Let's begin with an isoleucine. It sits on a loop of our target, a YokE-like PH domain-containing protein from Enterococcaceae, and both helices of our 70-residue minibinder reach toward it. Nothing here is measured in a lab: every structure is modelled, and every effect on binding is a computed prediction.

Here is the target: MFKIAKENKWFNQTYINEIKTKLGHSADSLNLTVSNNPNTWGRQLLFGAFSSLSLRMYNLSLENKGLLFIQRSMKNNQLLLDNSHFINHHEIAEITFKKGLIQNKLIIINNEGKKRVYLCNKKIIGVPWHKESYEKVQACYGN

And here is the starting binder: NDELDEEISKIVYEALSELYELIVSYLKKRLKEAGDGSEEALDDVEGVADNVTYAAAGEADKALQALKNQ

Here is the predicted structure of the unmutated complex.
């Protein structure tokens, strides 16, 4: 009845880890797929009006020294080498992985009190490893 | 309760998988009709399906949370 979609090559962990190595990071770190929190994205998609599509997808890897975000192409989710961002643990006051029914919120509060929210689906079609990564992150930061 | 939440989540993800396959099948058919079977075009089809189903999951989550709060 239910079929698992073929793995999308841009979410293959060997590929992701090669990109992380090119950026000078470890190939052993845990990967997670997250998006920004677009306030109006879902409504625009539902009504077919894409006057401003603000969805941004990332590969987040949990490094020993911090959090590495690599932006994905909106076209096909290929990782964008030139669009990476690292947040050192020393810059972070709090990380919360707030549980939802379908989707968790990853909430990062920096030392200046600025809050960033990322959305993380528990499962992602074509990404067979994602549920396991989600569960590991939940065990680390979740309540 | 947790058992109900897990069953609802399962139903939602099964529907999203079906939506993914429909999007991919439709767009691949349109590409074949246009004579474009390139790997780049096929990657774009998968990207659209990924993004639409990811956004749909987010909207389903919002709707389900709203119902639980009523």
């Amino acid at each position: 009845m239910f079929k698992i979609a073929k793995e999308n090559k841009w979410f293959n962990q060997t590929y992701i880890n090669e990109i992380k190595t090119k950026l000078g990071h470890s190939a052993d770190s845990l990967n997670l797929t997250v998006s920004n929190n677009p306030n109006t994205w879902g409504r625009q998609l539902l009504f077919g009006a894409f006057s401003s599509l603000s969805l941004r997808m990332y590969n987040l890897s949990l490094e020993n020294k911090g959090l590495l975000f690599i932006q994905r192409s909106m076209k096909n989710n290929q990782l964008l080498l030139d669009n990476s961002h690292f947040i050192n643990h020393h810059e972070i006051a709090e990380i919360t992985f707030k549980k939802g029914l379908i989707q968790n919120k990853l909430i990062i509060i920096n030392n200046e009190g600025k809050k960033r929210v990322y959305l993380c689906n528990k499962k992602i079609i074509g990404v067979p490893w994602h549920k396991e990564s989600y569960e590991k992150v939940q065990a680390c930061y979740g309540n | 309760n947790d058992e109900l939440d897990e069953e609802i989540s399962k139903i939602v993800y099964e529907a999203l998988s079906e939506l993914y396959e429909l999007i991919v099948s439709y767009l691949k058919k349109r590409l074949k009709e246009a004579g474009d079977g390139s790997e780049e075009a096929l990657d774009d089809v998968e990207g659209v399906a990924d993004n639409v189903t990811y956004a749909a999951a987010g909207e389903a989550d919002k709707a389900l949370q709203a119902l639980k709060n009523q």

That isoleucine is the target's I102. Its loop meets the binder's V12 and Y13 from the first helix, and D61 and L64 from the second. Farther along the site, the binder's Y54 lies against the target's strands, while acidic binder residues pair with the target's K9 and K75. Substitutions always refer to the binder, and each design is compared with the best so far, which I'll call the template.

We start with I8V and Y54N, and the predicted effect is unfavorable for binding. In the template, I8 rests on the target's L101. Y54 packs against S35, M57, N121 and I124 and hydrogen-bonds to the backbone of S35 and L119. Both replacements are smaller and probably cover less of the target, but the model cannot place this design with confidence, so we have no new contacts to inspect.

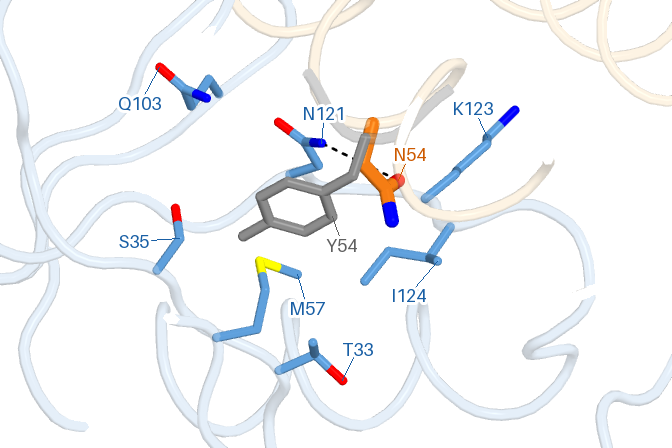
Y54N beside the target's S35, M57, N121 and I124, with the old side chain gray, the new one orange and target residues blue. These views use one predicted model apiece and draw its polar contacts as dashes; some don't hold up in repeat predictions, and the text doesn't count them.

The Y54Q and D61N variant is predicted to bind less strongly. The template's D61 hydrogen-bonds to the target backbone from L101 to Q103, something an amide could also do. Glutamine at 54, however, has no broad ring to lay against M57 and I124. That makes it a suspect, though no reliable complex emerges to check.

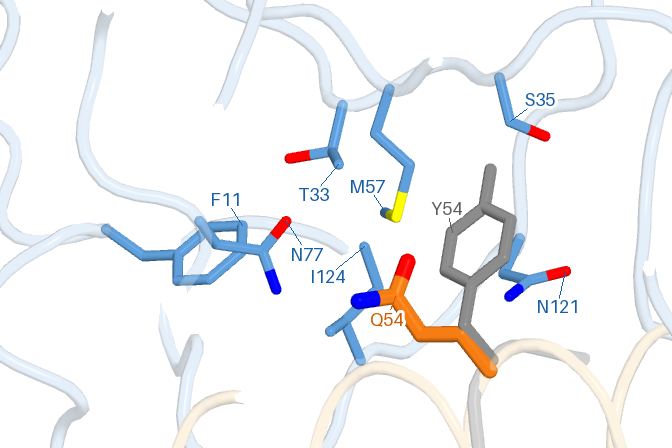
Y54Q with the target's S35, M57, N121 and I124.

Pairing Y54Q with G47A seems, in the model, to hurt binding. G47 only grazes the target's K75, N76 and N77, and alanine adds just a methyl group. Again the binder's position is uncertain, and again the tyrosine is missing.

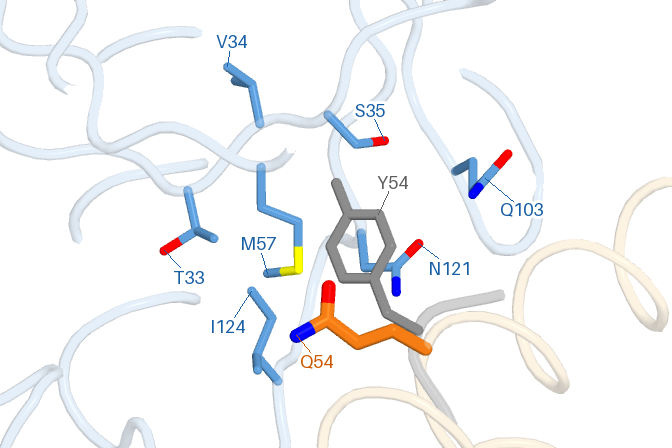
Y54Q near the target's V34, S35, M57 and I124.

With Y54V and D61W, it seems the predicted binding is weaker than the template's. Valine is hydrophobic but much shorter than tyrosine, and tryptophan brings bulk where a small polar group met the target's loop. Either could be why the model finds no convincing fit.

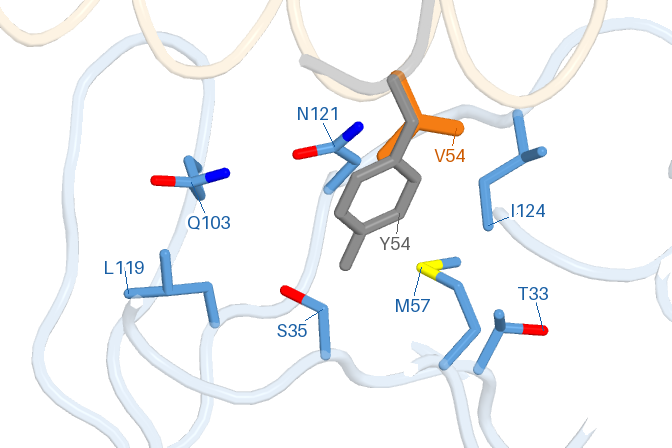
Y54V laid onto the template's pose, with the target's S35, M57, L119 and I124.

Following S9E and D61N, predicted affinity turns out higher. The binder's S9 hardly reached the target's loop, whereas glutamate packs against I102 and K122 and forms a salt bridge with K122. N61 keeps the contacts aspartate had, and the binder's N51 gains one with the target's L55. The new charge pair is a plausible explanation, though the substitutions arrive together. Both go into the template.

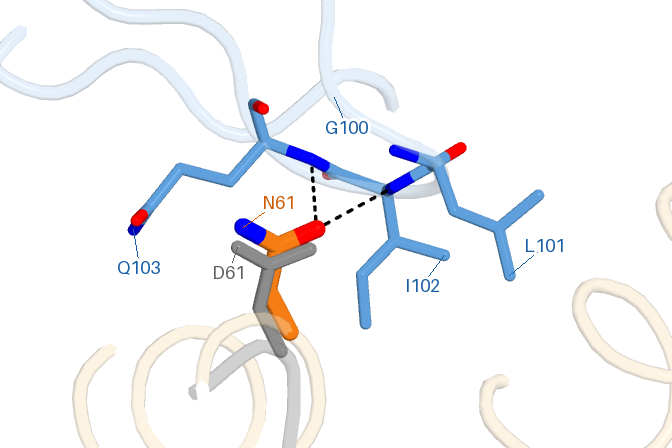
D61N against the target's G100, L101, I102 and Q103.

If the binder takes on Y13F and N61E, its modelled engagement will likely be preserved. Without the hydroxyl, position 13 loses its hydrogen bonds to the target backbone at I102 and K123, and its packing narrows to K123. E61 bonds to the same backbone as asparagine did and also reaches G100. Either both changes are mild or they offset each other. The template stays.

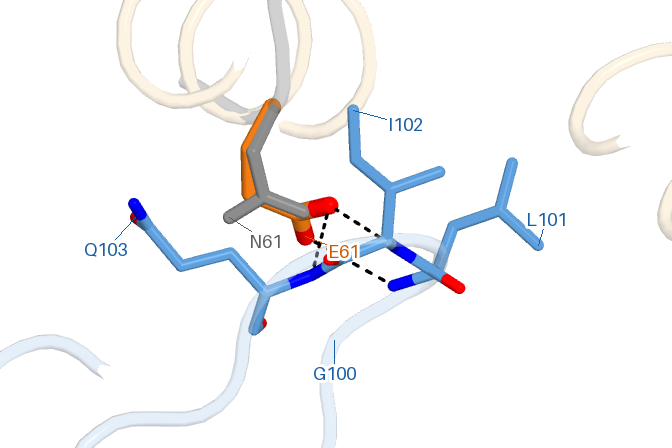
N61E alongside the target's loop from G100 to Q103.

Now E39D and Y54L, and the computed effect is strongly unfavorable. In this template E39 only skims the target's K9, while Y54 is surrounded by S35, W41, M57, N121 and I124. The model gives no dependable arrangement for the variant. If position 54 is responsible, a sizeable aliphatic side chain is no substitute for a flat ring.

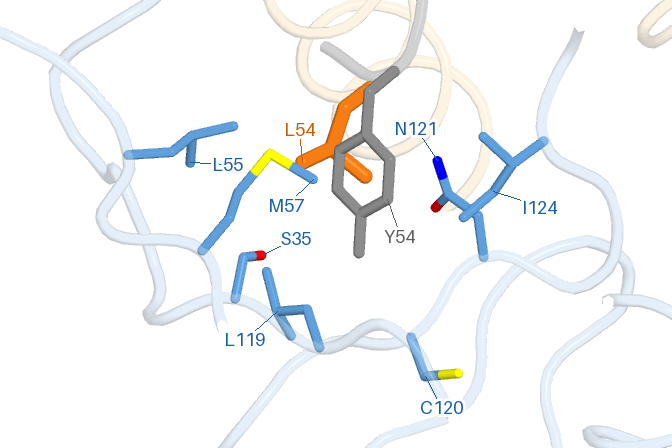
Y54L among the target's S35, M57, L119, N121 and I124.

The V52E and A60K variant is expected to bind far less strongly. V52 and A60 make only glancing contact, with the target's L45 and I102 respectively, so lost contacts don't explain this, and no trustworthy complex is predicted. Perhaps long, charged side chains sit poorly beside those hydrophobic residues, or disturb the packing of the binder's own helices.

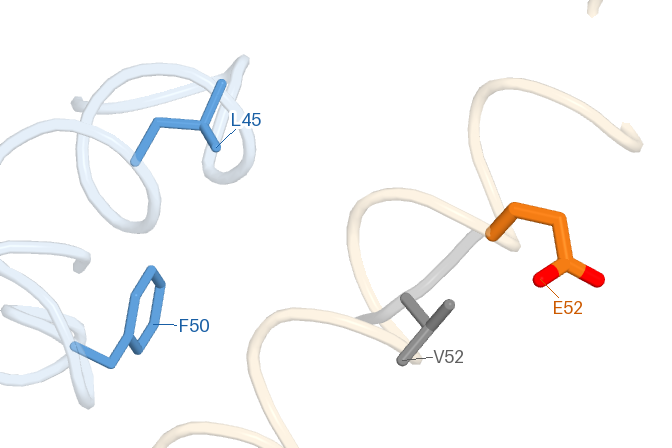
V52E near the target's L45 and F50.

Y13E together with Y54Q appears to hurt predicted binding badly. One tyrosine lay against the target's I102 and K123, the other against the strands, and both become flexible polar residues. The model no longer settles on a placement. Since Y54Q has accompanied losses before, we learn little about glutamate at 13.

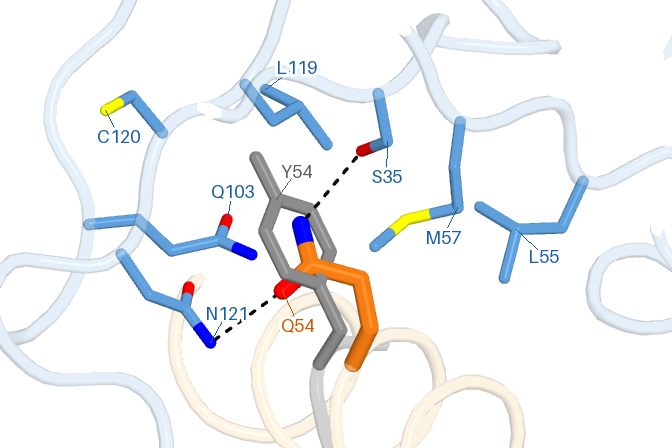
Y54Q facing the target's S35, M57, L119 and N121.

With Y13F and D50V, the model predicts tighter binding than the template's. F13 gives up the tyrosine's backbone hydrogen bonds and lies on the target's K123 and I125. Position 50 trades a hydrogen bond to N8 for packing on F11, an aromatic neighbor that suits valine. Elsewhere, the binder's Y20 gains contact with A5 and Y54 bonds to S35, while A55 leaves W41. Y13F was part of a neutral pair earlier, which hints at valine's contribution without isolating it. We carry both forward.

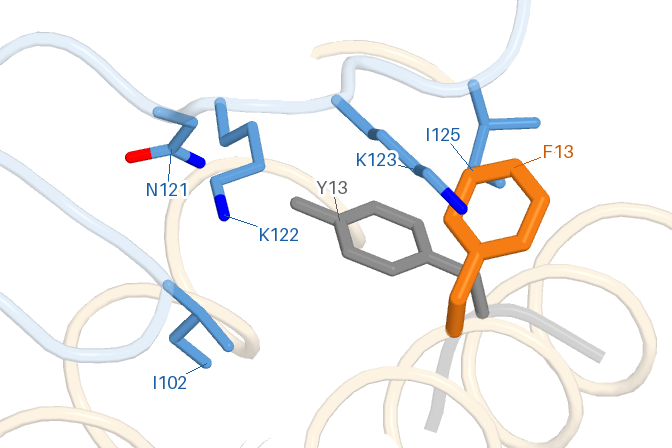
Y13F beside the target's I102, K122, K123 and I125.

After D44V and A55L, computed affinity comes out higher. Position 44 is at the fringe before and after, close to the target's K75. Alanine at 55 scarcely reached the target's L45, but the longer leucine packs on the target's own L55, plausibly burying more nonpolar surface. Meanwhile the binder's D43 exchanges its salt bridge to K9 for packing on W10 and hydrogen bonds to W10 and N76. This design becomes the template.

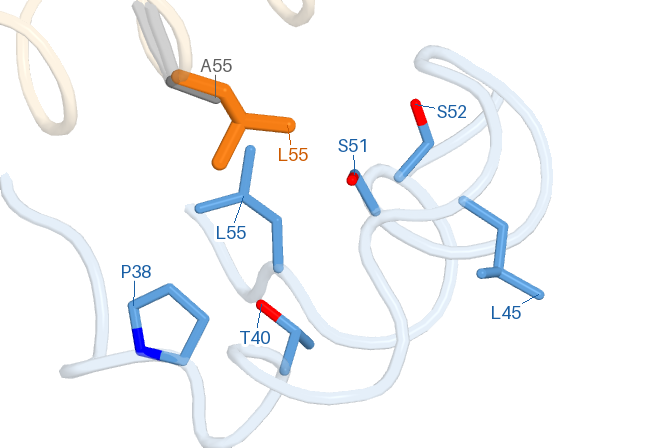
The binder's A55L with the target's P38, L45 and L55.

Give the binder S17D and E21D, and its engagement is expected to be enhanced. S17 rested on the target's F2, and E21 just brushed A5. Now D17 forms salt bridges with K3 and K6, and D21 also pairs with K6. The binder's Y20 moves from A5 to K6, and E14 lets go of F2. Acidic side chains seem well matched to this lysine-bearing end of the target, and we keep both.

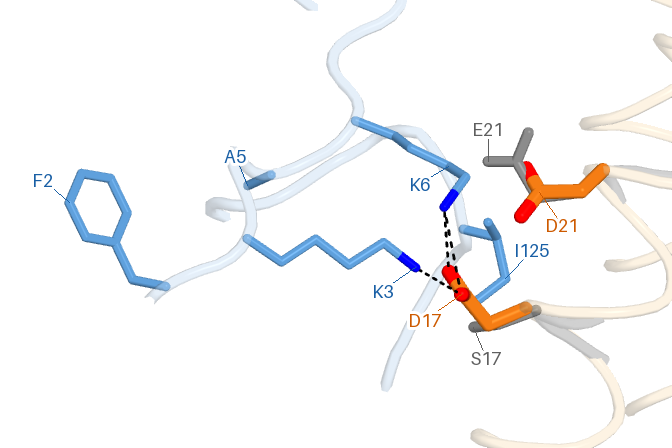
S17D and E21D near the target's F2, K3, A5 and K6.

For A57G and N61K, the predicted effect is favorable. Position 57 stays in only faint contact with the target's I102 and N121. K61 still packs on I102 and Q103, but its backbone hydrogen bonds go to L101 and Q103 instead of I102 and Q103, and it adds one to N104. On the binder's first helix, V12 regains contact with I102, while E9 shifts its packing from I102 to L101 and bonds to the I102 backbone. Lysine's reach may help, as may the room glycine leaves. Both join the template.

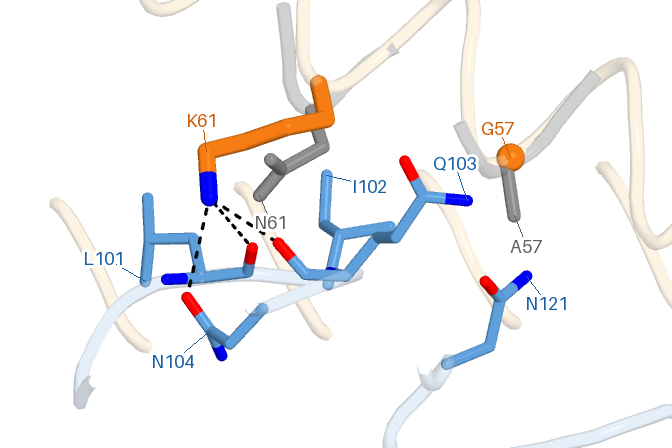
N61K and A57G with the target's L101, I102, Q103, N104 and N121.

The Y54F and K68R variant is predicted to bind about as strongly as the template. Phenylalanine loses the hydrogen bonds to the target's S35 and L119, yet keeps the packing on S35, M57, N121 and I124, and its own backbone still bonds to N121. Position 68 remains marginal, near L101, and the binder's K61 stops packing on Q103. Set beside the nonaromatic replacements, this suggests the ring matters more than the hydroxyl. We keep the template.

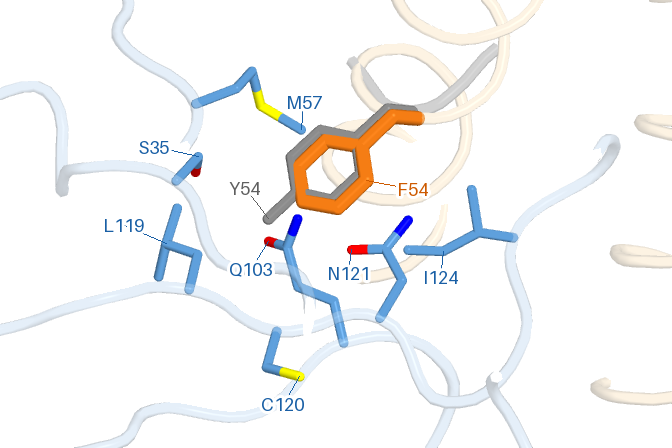
Y54F against the target's S35, M57, L119, N121 and I124.

F13M with E46D seems not to matter for predicted binding. F13 now lies on the target's I102, K122 and K123, whereas methionine covers K123 and I125. Either acid at 46 is on the verge of contact with N8, and the binder's Y20 picks up G126. Position 13 apparently accepts a flexible hydrophobic chain as well as a ring. The template is unchanged.

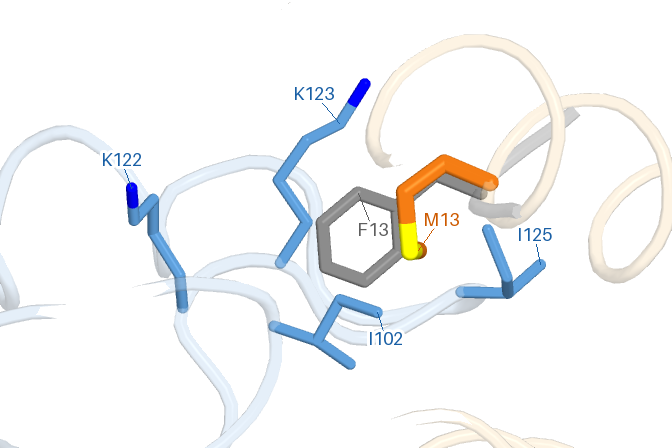
F13M near the target's I102, K122, K123 and I125.

With E9Q and F13Y, the binder is predicted to hold the target less tightly than the template does. Glutamine keeps the packing on the target's L101 and the bond to the I102 backbone, but loses K122, salt bridge included. Tyrosine restores backbone hydrogen bonds to I102 and K123, while the binder's K61 loses its bonds to L101 and N104. The missing charge is a reasonable suspect, though the tyrosine may share the blame.

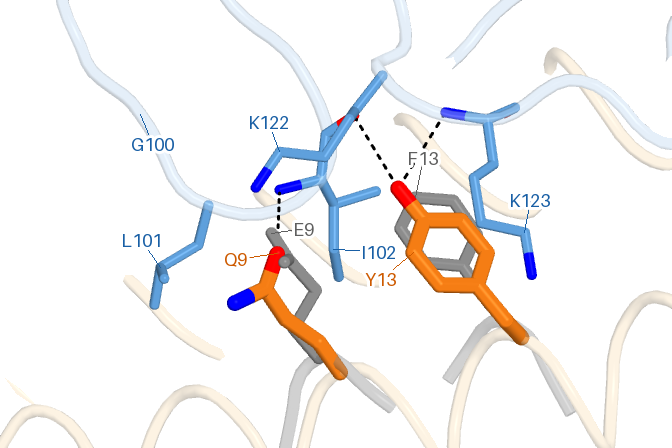
F13Y and E9Q with the target's L101, I102, K122 and K123.

Following E9A and L55Y, modelled affinity turns out lower. Alanine touches the target's L101 and I102, but offers neither the salt bridge nor the side-chain hydrogen bond. The binder's leucine at 55 sat on the target's P38 and L55, and the bulkier tyrosine lies on W41 and L45 instead. The binder's F13 also loses K122, and K61 its backbone bonds. This again fits a role for the charge at 9, although the tyrosine could be nudging the helix too.

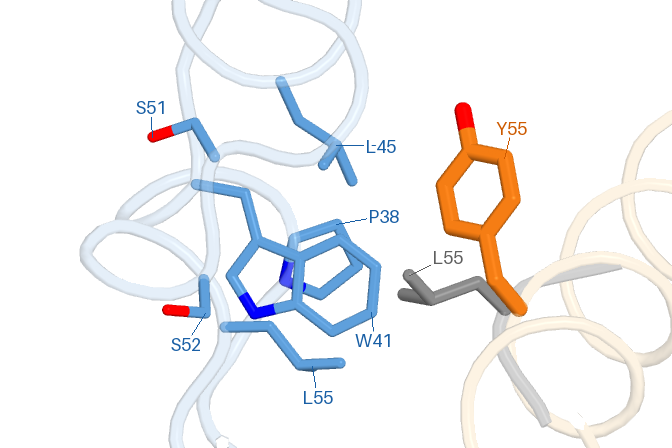
The binder's L55Y among the target's P38, W41, L45 and L55.

If the binder takes on D43V and V48G, its engagement is expected to be severely impaired. D43 packs against and hydrogen-bonds to the target's W10 and N76, and valine's side chain cannot make those bonds. V48 has no lasting contact with the target, but glycine there could loosen the helix. With the complex left unresolved, we cannot separate these explanations.

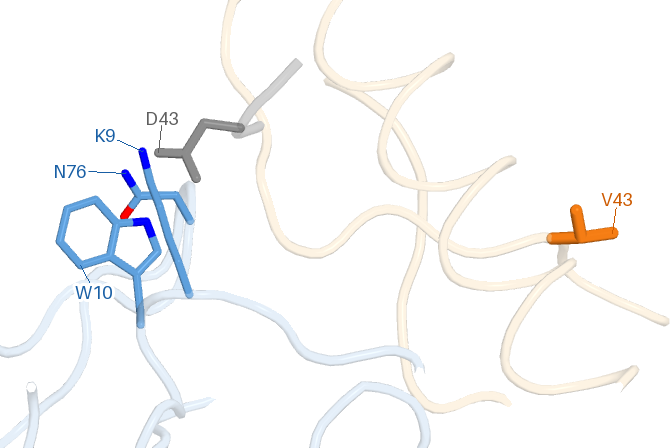
D43V laid onto the template's pose, beside the target's K9, W10 and N76.

So the best design overall is the template reached with A57G and N61K. Relative to the start, it carries S9E, Y13F, S17D, E21D, D44V, D50V, A55L, A57G and D61K. It is predicted to bind far better, with a confidently modelled interface.

Here is its sequence: NDELDEEIEKIVFEALDELYDLIVSYLKKRLKEAGDGSEEALDVVEGVAVNVTYLAGGEAKKALQALKNQ

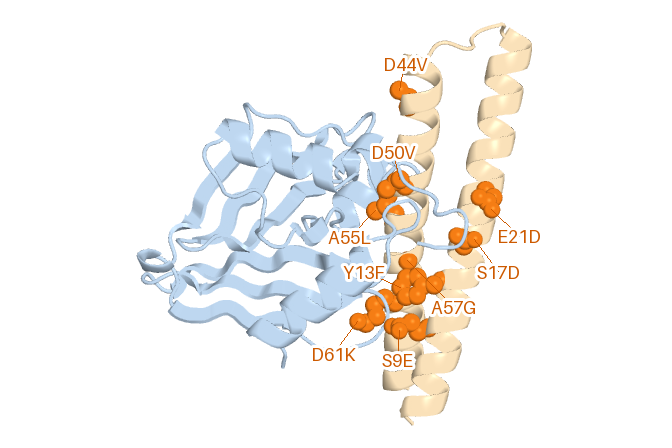
The whole final complex, with the target pale blue, the binder pale orange and side chains that differ from the start as orange spheres.

What does this target want from a binder? The predictions favor, above all, an aromatic ring at binder position 54, tyrosine or phenylalanine, against the target's S35, M57, N121 and I124. Nearby, they favor moderate hydrophobic side chains: valine at 50 for the target's F11, and leucine at 55 for its P38 and L55. Around the target's I102 and K123, they favor a large, mostly nonpolar residue at 13 and a hydrogen-bonding one at 61, where the best design has lysine. Acids suit the target's lysines, with glutamate at 9 for K122 and aspartates at 17 and 21 for K6. The best design also retains D43 for the target's W10 and N76, and N51, never varied, for its M74 and N77.

The predictions argue against losing the ring at 54 or the charge at 9, against adding charges at 52 and 60 together, and against combining valine at 43 with glycine at 48. Every substitution was tried with a partner, so the most persuasive of these preferences are those that recur across designs.